# A minibinder against a GldM domain protein from Flavobacterium

Our target is the gliding motility-associated protein GldM C-terminal domain-containing protein from Flavobacterium.

Target sequence: MKKLLFVPLIFAVSFCNTAKTKKTDMAVTIESVCPDNGKCSVQLIKNKSVDVKMDGLGSTYYQLVDDSSKSVVIYEYNRDVPEGLQDGQHKEEIIFEIDNKASEIAFSDGDLSNVKMLFGRHCFCRGQAGYFRVNKGNLKLTQKDNVVSFNLNFKVTEVSQLFTEVKAVVK

Starting binder: MKEITVYLDGKYYDATIELVKDSDEYYVYRLRFIDDSGKRYEIDLIAFKDSADFPSDFNFEESVKEVKLRPDHNGKLLILGFRLQ

A model of the two together, with the target as the first chain:
Amino acid sequence: MKKLLFVPLIFAVSFCNTAKTKKTDMAVTIESVCPDNGKCSVQLIKNKSVDVKMDGLGSTYYQLVDDSSKSVVIYEYNRDVPEGLQDGQHKEEIIFEIDNKASEIAFSDGDLSNVKMLFGRHCFCRGQAGYFRVNKGNLKLTQKDNVVSFNLNFKVTEVSQLFTEVKAVVK
Amino acid sequence: MKEITVYLDGKYYDATIELVKDSDEYYVYRLRFIDDSGKRYEIDLIAFKDSADFPSDFNFEESVKEVKLRPDHNGKLLILGFRLQ
């Protein structure tokens, strides 16, 4: 009787380990092409909304504000810098918010303002930097079980862009 | 070494900028200034030579008058470009 209880329990633990391993692999996937000479990342910041602001020179920026009804997606391209440069930077980013209750979002052009979409370009560059409102493009997004899947095509007229498409899955 | 203006978070500061590296792929410029609290900044700006902003005949002394900076939502400095004049 004692030896039967120990042997079955050991085999049951093996099944649990296999199931747990498969669930953790699919947290983040970028399906669109990352521009050369850099790295791309995406994150979902829960319970925040975007507060779009203007500085004293009329330039756009944003802050994140606590908001339990919304989450923020941030997609970044960071150009690789030589080792030893701590402050080197060429970054391009897409930022937008989503309502936590929305299962599907489809916005085009001017309606991209409904998610407060911004494109950011930050570099030591001639006048082609800052945050810009995105008002040309198409966003299709689904949200289920805390997983956000989206496809974005966009264009910004104010500055150069290294990418015009983002397709990703994030949680 | 050149004297320029830095705009940081609503304020202008006198600053210096100098070329500290000229490699095959990029320039590195070192920006220095002190803010109103006495905090010292030393920032290495990278200018990639494959960028349309940095042609092979790029003239630093005639091209850079002001550098604009802003902290991001995490407090890390964002480089918001440079201006002539």

Every structure and outcome here comes from computation, and none has been confirmed by experiment.

## Around the target's Asp55 and Tyr61

We begin by mutating the binder's tyrosine 7 to arginine and aspartate 72 to glutamate. Tyr7 rests against the target's Leu57, while Asp72 grazes its Lys91. Predicted binding is reduced. Both new residues form salt bridges, Arg7 with the target's Asp55 and Glu72 with its Lys91, but the binder's Lys68 loses its own bridge to Asp55. Arg7 may simply displace an existing partner. The starting design remains our template, the one we build on.

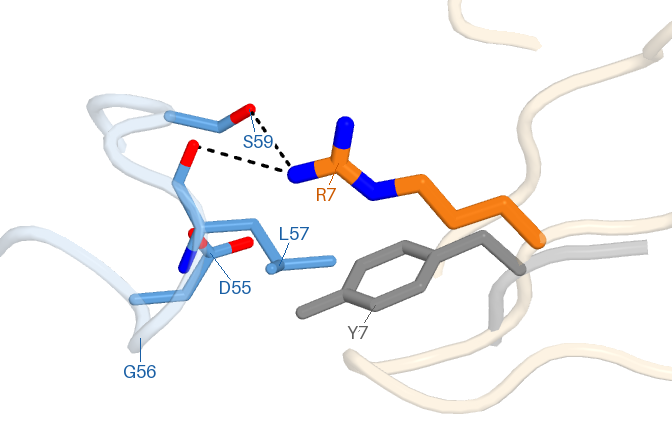
Tyrosine 7 to arginine near the target's Asp55, Leu57 and Ser59, with the old side chain gray, the new one orange and target residues blue. These views use one predicted model apiece and draw its polar contacts as dashes; some don't hold up in repeat predictions, and the text doesn't count them.

The next candidate takes serine 51 to isoleucine and arginine 70 to leucine. Ser51 has no lasting contact; Arg70 pairs with the target's Asp55 and leans on its Tyr61. Here predicted binding is improved, and this becomes the template. Ile51 reaches the target's His90 and Cys123, and Leu70 lies against its Tyr61 and Tyr131. The added hydrophobic contact plausibly outweighs the lost salt bridge, though we cannot divide the credit.

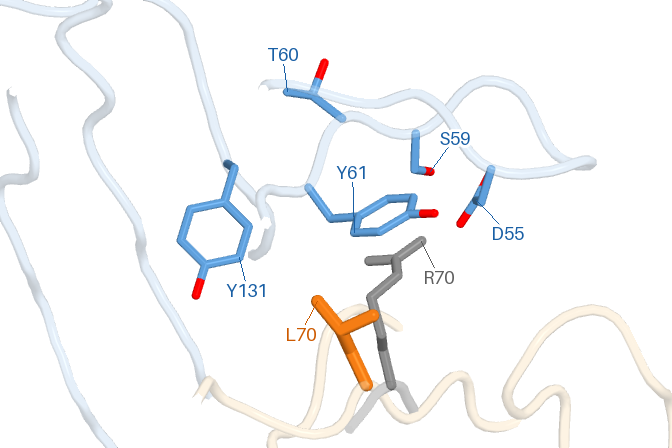
Arginine 70 to leucine, with the target's Asp55, Tyr61 and Tyr131.

## The binder's fourth strand and the loop beyond

Now take phenylalanine 48 to leucine, on its own. The ring contacts the target's Arg79, Gln89 and His90. Predicted binding is sharply reduced, so Phe48 stays. Leucine still reaches Arg79 and His90, but probably cannot match the broad, flat face that an aromatic ring offers such side chains.

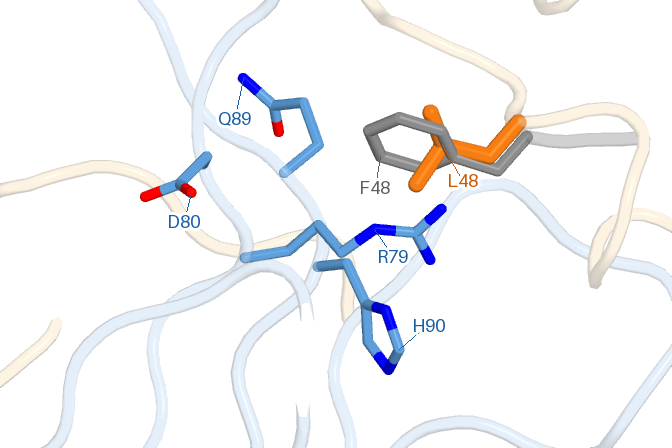
Phenylalanine 48 to leucine, with the target's Arg79, Gln89 and His90.

Next door, we change alanine 47 to tyrosine, where the methyl group touches the target's Phe124. The result is reduced predicted binding, and we keep alanine. Tyrosine also meets Phe124, but the binder's Ala52 loses its backbone hydrogen bond to the target's Arg126. Perhaps the extra bulk disturbs the neighboring loop.

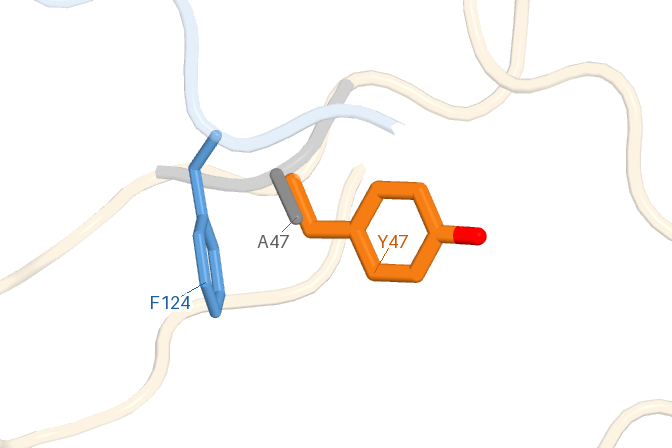
Alanine 47 to tyrosine beside the target's Phe124.

Suppose we combine isoleucine 46 to threonine with alanine 47 to isoleucine. Ile46 nestles among the target's Val81, Pro82, Leu85 and Gln89, and Ala47 faces its Phe124. Predicted binding is greatly reduced, and we drop both. Ile47 keeps the Phe124 contact, while the smaller, more polar Thr46 only skims Leu85 and Gln89. Uncovering that largely nonpolar patch is a likely cost, though crowding at 47 may contribute.

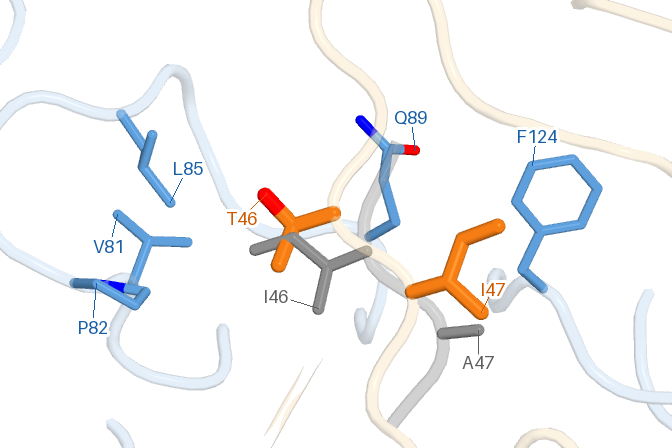
Isoleucine 46 to threonine and alanine 47 to isoleucine, with the target's Val81, Pro82, Leu85, Gln89 and Phe124.

Then come isoleucine 51 to phenylalanine and glycine 81 to isoleucine. Ile51 touches the target's His90 and Cys123; Gly81, in the sixth strand, brushes its Ala129. This pair gives reduced predicted binding and is set aside. Phe51 adds the target's Arg121 and Cys125, and Ile81 meets its Phe124 and Cys125. But the binder shifts, and its Leu70 leaves the target's Tyr61. The added bulk seems to win local contacts at the expense of the overall fit.

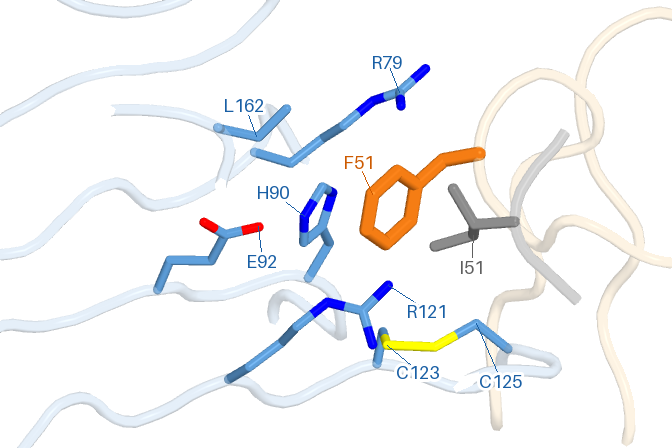
Isoleucine 51 to phenylalanine, with the target's His90, Arg121, Cys123 and Cys125.

## The binder's sixth strand and outlying positions

We turn to leucine 80 to phenylalanine, together with phenylalanine 82 to aspartate. Leu80 sits against the target's Gly130 and Tyr131, and Phe82 along its Phe124, Cys125 and Arg126. Predicted binding is essentially unchanged, and the template stands. Phe80 extends to the target's Ser59, Thr60 and Tyr61. Asp82 gives up Cys125 but hydrogen bonds to the target's Gly127 backbone. Gains and losses may cancel.

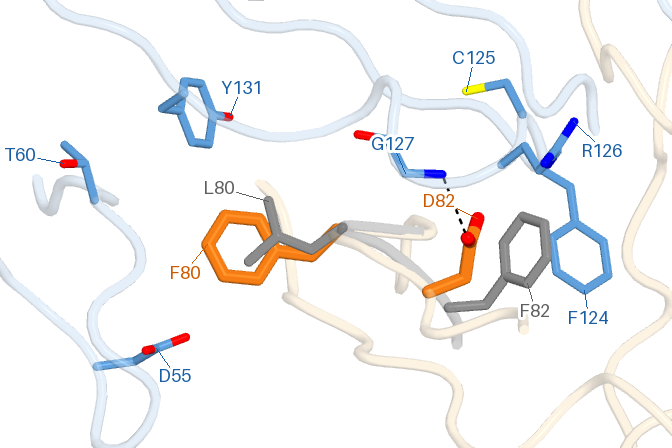
Leucine 80 to phenylalanine and phenylalanine 82 to aspartate, with the target's Thr60, Phe124, Arg126, Gly127 and Tyr131.

What about tyrosine 12 to methionine and leucine 84 to phenylalanine? Tyr12 hardly reaches the target's Leu57, and Leu84 rests on its Arg126. Predicted binding stays about level, so neither is adopted. Met12 finds no regular partner, and Phe84 takes over the Arg126 contact. Both positions look peripheral.

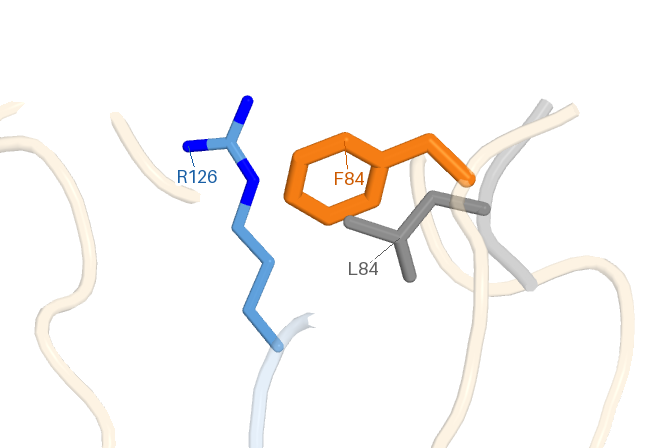
Leucine 84 to phenylalanine beside the target's Arg126.

Another candidate pairs tyrosine 7 to histidine with aspartate 53 to glutamate. Tyr7 contacts the target's Leu57, while Asp53 glances off its Arg126. Predicted binding is practically unchanged, as is our template. His7 still meets Leu57, and Glu53 only brushes the target's Arg126 and Gln128. A ring for a ring and an acid for an acid apparently preserve what matters.

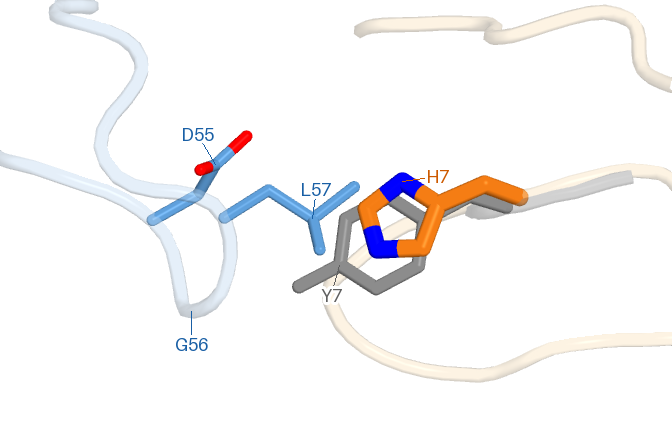
Tyrosine 7 to histidine, with the target's Asp55, Gly56 and Leu57.

Now consider valine 64 to isoleucine and leucine 80 to methionine. Val64, in a loop, has no consistent target contact; Leu80 touches the target's Gly130 and Tyr131. Predicted binding is improved, and we carry both forward. Met80 keeps the same partners, while the longer Ile64 reaches the target's Phe124, as do the binder's Phe60 and Val67. Fuller burial of that ring is an attractive explanation, although neither mutation is tested alone.

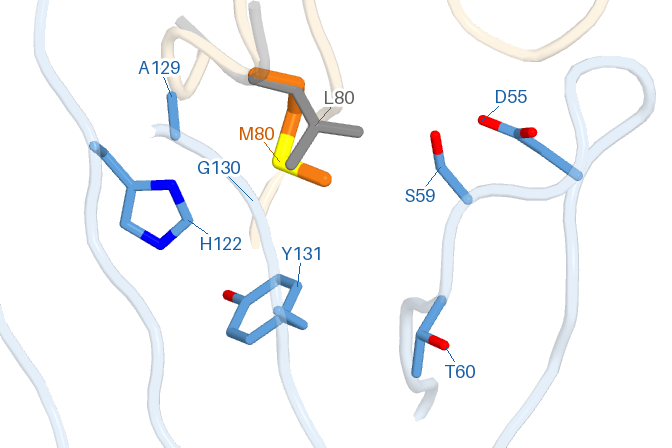
Leucine 80 to methionine, with the target's His122, Gly130 and Tyr131.

## Along the target's Cys123 and Phe124

On this template we try phenylalanine 82 to lysine and leucine 84 to glutamate. Phe82 lies against the target's Phe124 and Cys125, and Leu84 now has no stable contact. We see predicted binding severely reduced, and discard the pair. Neither new residue engages the target. Aspartate at 82 was tolerated in another pair while still touching Phe124, so losing that contact may matter more than losing the ring. Lysine might also be repelled by the target's Arg126.

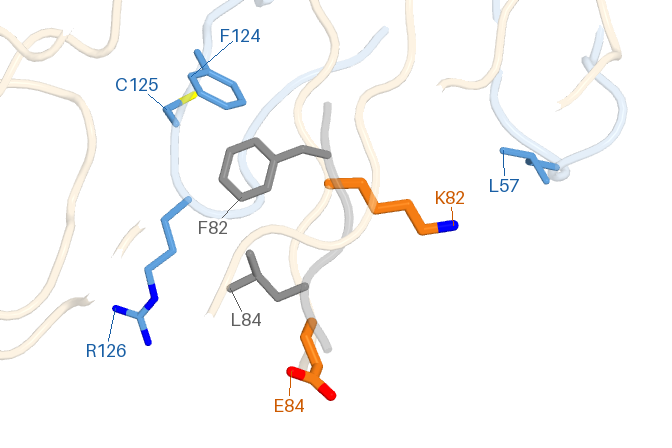
Phenylalanine 82 to lysine and leucine 84 to glutamate, with the target's Phe124, Cys125 and Arg126.

Next is a single mutation, isoleucine 79 to proline. Ile79 contacts the target's Cys123 and Phe124, and its backbone hydrogen bonds to the target's His122. Predicted binding is improved, giving us a new template. Pro79 keeps both side-chain contacts, adds the target's Gln89, and forms a backbone hydrogen bond with Cys123. Nearby, the binder's Lys76 and Leu77 engage the target's Gln86. Proline often disrupts strands because it has no amide hydrogen, but its carbonyl can still accept a bond, and its rigidity may hold this stretch in a favorable shape.

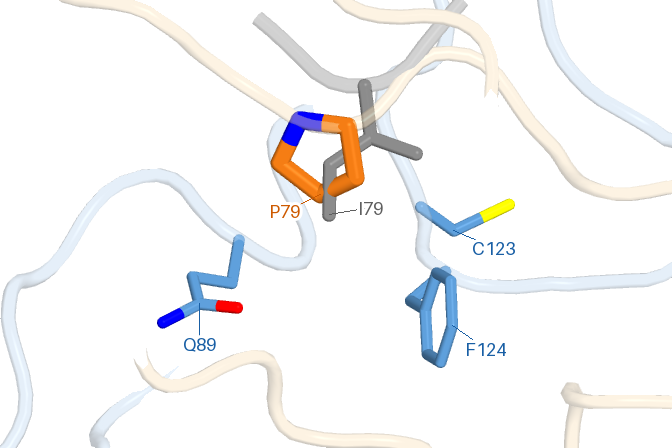
Isoleucine 79 to proline, with the target's Gln89, Cys123 and Phe124.

## The target's Tyr61, His90 and Arg126

We move to tyrosine 26 to methionine and leucine 70 to alanine. Tyr26 touches the target's Pro82, and Leu70 its Tyr61 and Tyr131. This leaves predicted binding reduced, so the template holds. Met26 retains Pro82, but Ala70 is too short to stay in touch with either tyrosine, which is the likelier source of the loss.

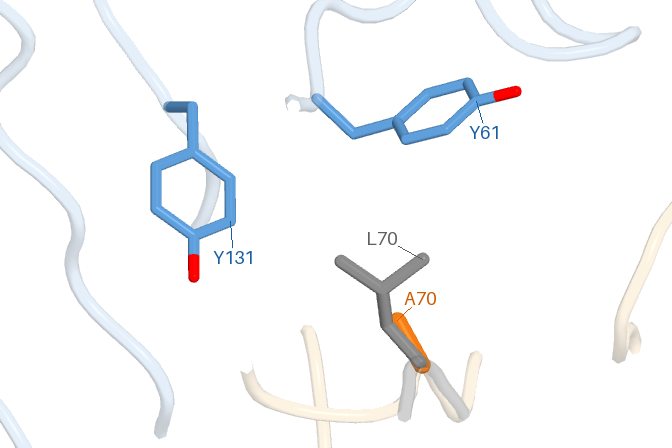
Leucine 70 to alanine, with the target's Tyr61 and Tyr131.

Here phenylalanine 48 to leucine comes with isoleucine 51 to tyrosine. Both original residues contact the target's His90, and Phe48 also meets its Arg79. Predicted binding is reduced by a wide margin, and we keep neither. Those contacts survive, but the binder's Ala52 and Asp53 lose backbone hydrogen bonds to the target's Arg126. Leu48 was costly by itself earlier, so we cannot say what Tyr51 adds.

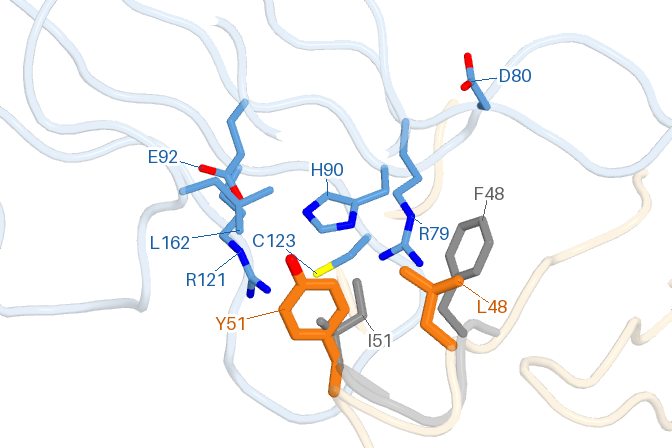
Isoleucine 51 to tyrosine and phenylalanine 48 to leucine, with the target's Arg79, His90 and Arg121.

We also pair leucine 45 to isoleucine with phenylalanine 48 to leucine. Leu45 sits against the target's Phe124, and Phe48 against its Arg79 and His90. Predicted binding is reduced, and the pair is dropped. Both replacements keep their partners, while the binder's Leu77 loses a backbone hydrogen bond to the target's Gln86. The contacts explain little, but the missing ring at 48 is again the suspect.

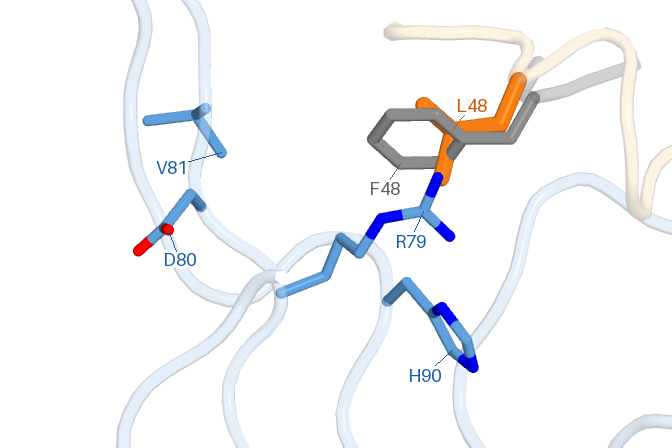
Phenylalanine 48 to leucine, with the target's Arg79, Val81 and His90.

Now we take aspartate 53 to glutamate alone. In this template, Asp53 holds the target's Arg126 through a salt bridge and a backbone hydrogen bond. Predicted binding is effectively unchanged, so aspartate stays. Glu53 keeps the hydrogen bond but trades the bridge for contact with the target's Gln128, suggesting that this charge pair is replaceable.

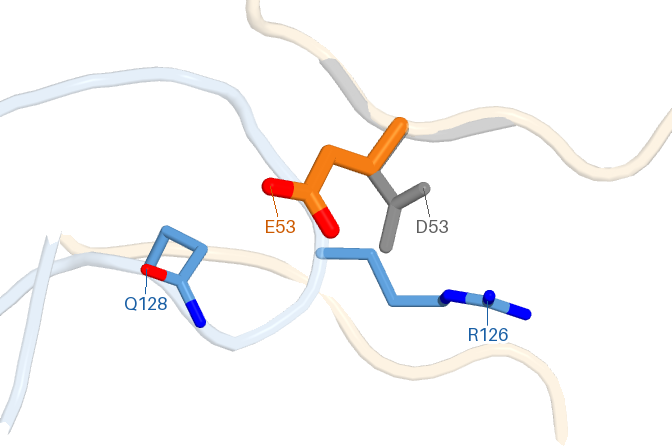
Aspartate 53 to glutamate, with the target's Arg126 and Gln128.

## The whole interface

Our best design carries serine 51 to isoleucine, valine 64 to isoleucine, arginine 70 to leucine, isoleucine 79 to proline and leucine 80 to methionine. Its predicted binding is greatly improved over the start, and the interface is modelled with confidence.

Final binder: MKEITVYLDGKYYDATIELVKDSDEYYVYRLRFIDDSGKRYEIDLIAFKDIADFPSDFNFEESIKEVKLLPDHNGKLLPMGFRLQ

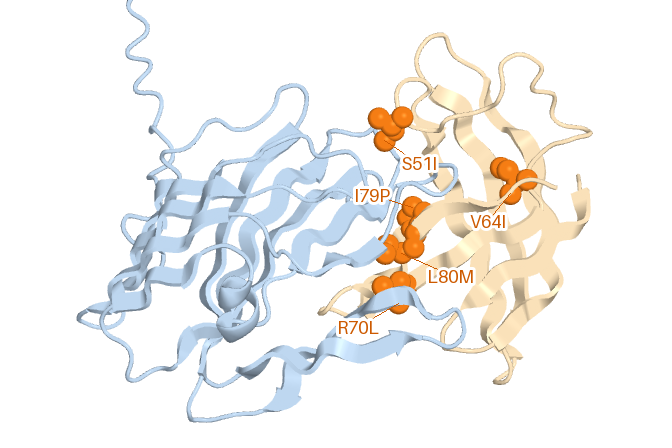
The final complex, with the target pale blue, the binder pale orange and side chains that differ from the start as orange spheres.

So what does this target want? The predictions favor a hydrophobic surround for its Phe124, supplied by the binder's Tyr29, Leu45, Ala47, Ile64, Val67, Pro79 and Phe82, with backbone hydrogen bonds to the target's Cys123, Cys125 and Arg126. The clearest evidence, from single mutations, is for an aromatic ring at binder position 48, a small side chain at 47 and proline at 79.

Paired mutations suggest medium-sized nonpolar side chains elsewhere: Ile46 against the target's Val81, Pro82 and Leu85, Ile51 against its His90, and Leu70 and Met80 against its Tyr131. Binder positions 12, 53 and 84 appear more forgiving.

The predictions argue against leucine at 48 and bulk at 47. More tentatively, they disfavor shrinking 46 or 70, enlarging 51 and 81 together, and combining lysine at 82 with glutamate at 84. New salt bridges bring no predicted gain here; close nonpolar fit around a well-placed backbone is what the predictions favor.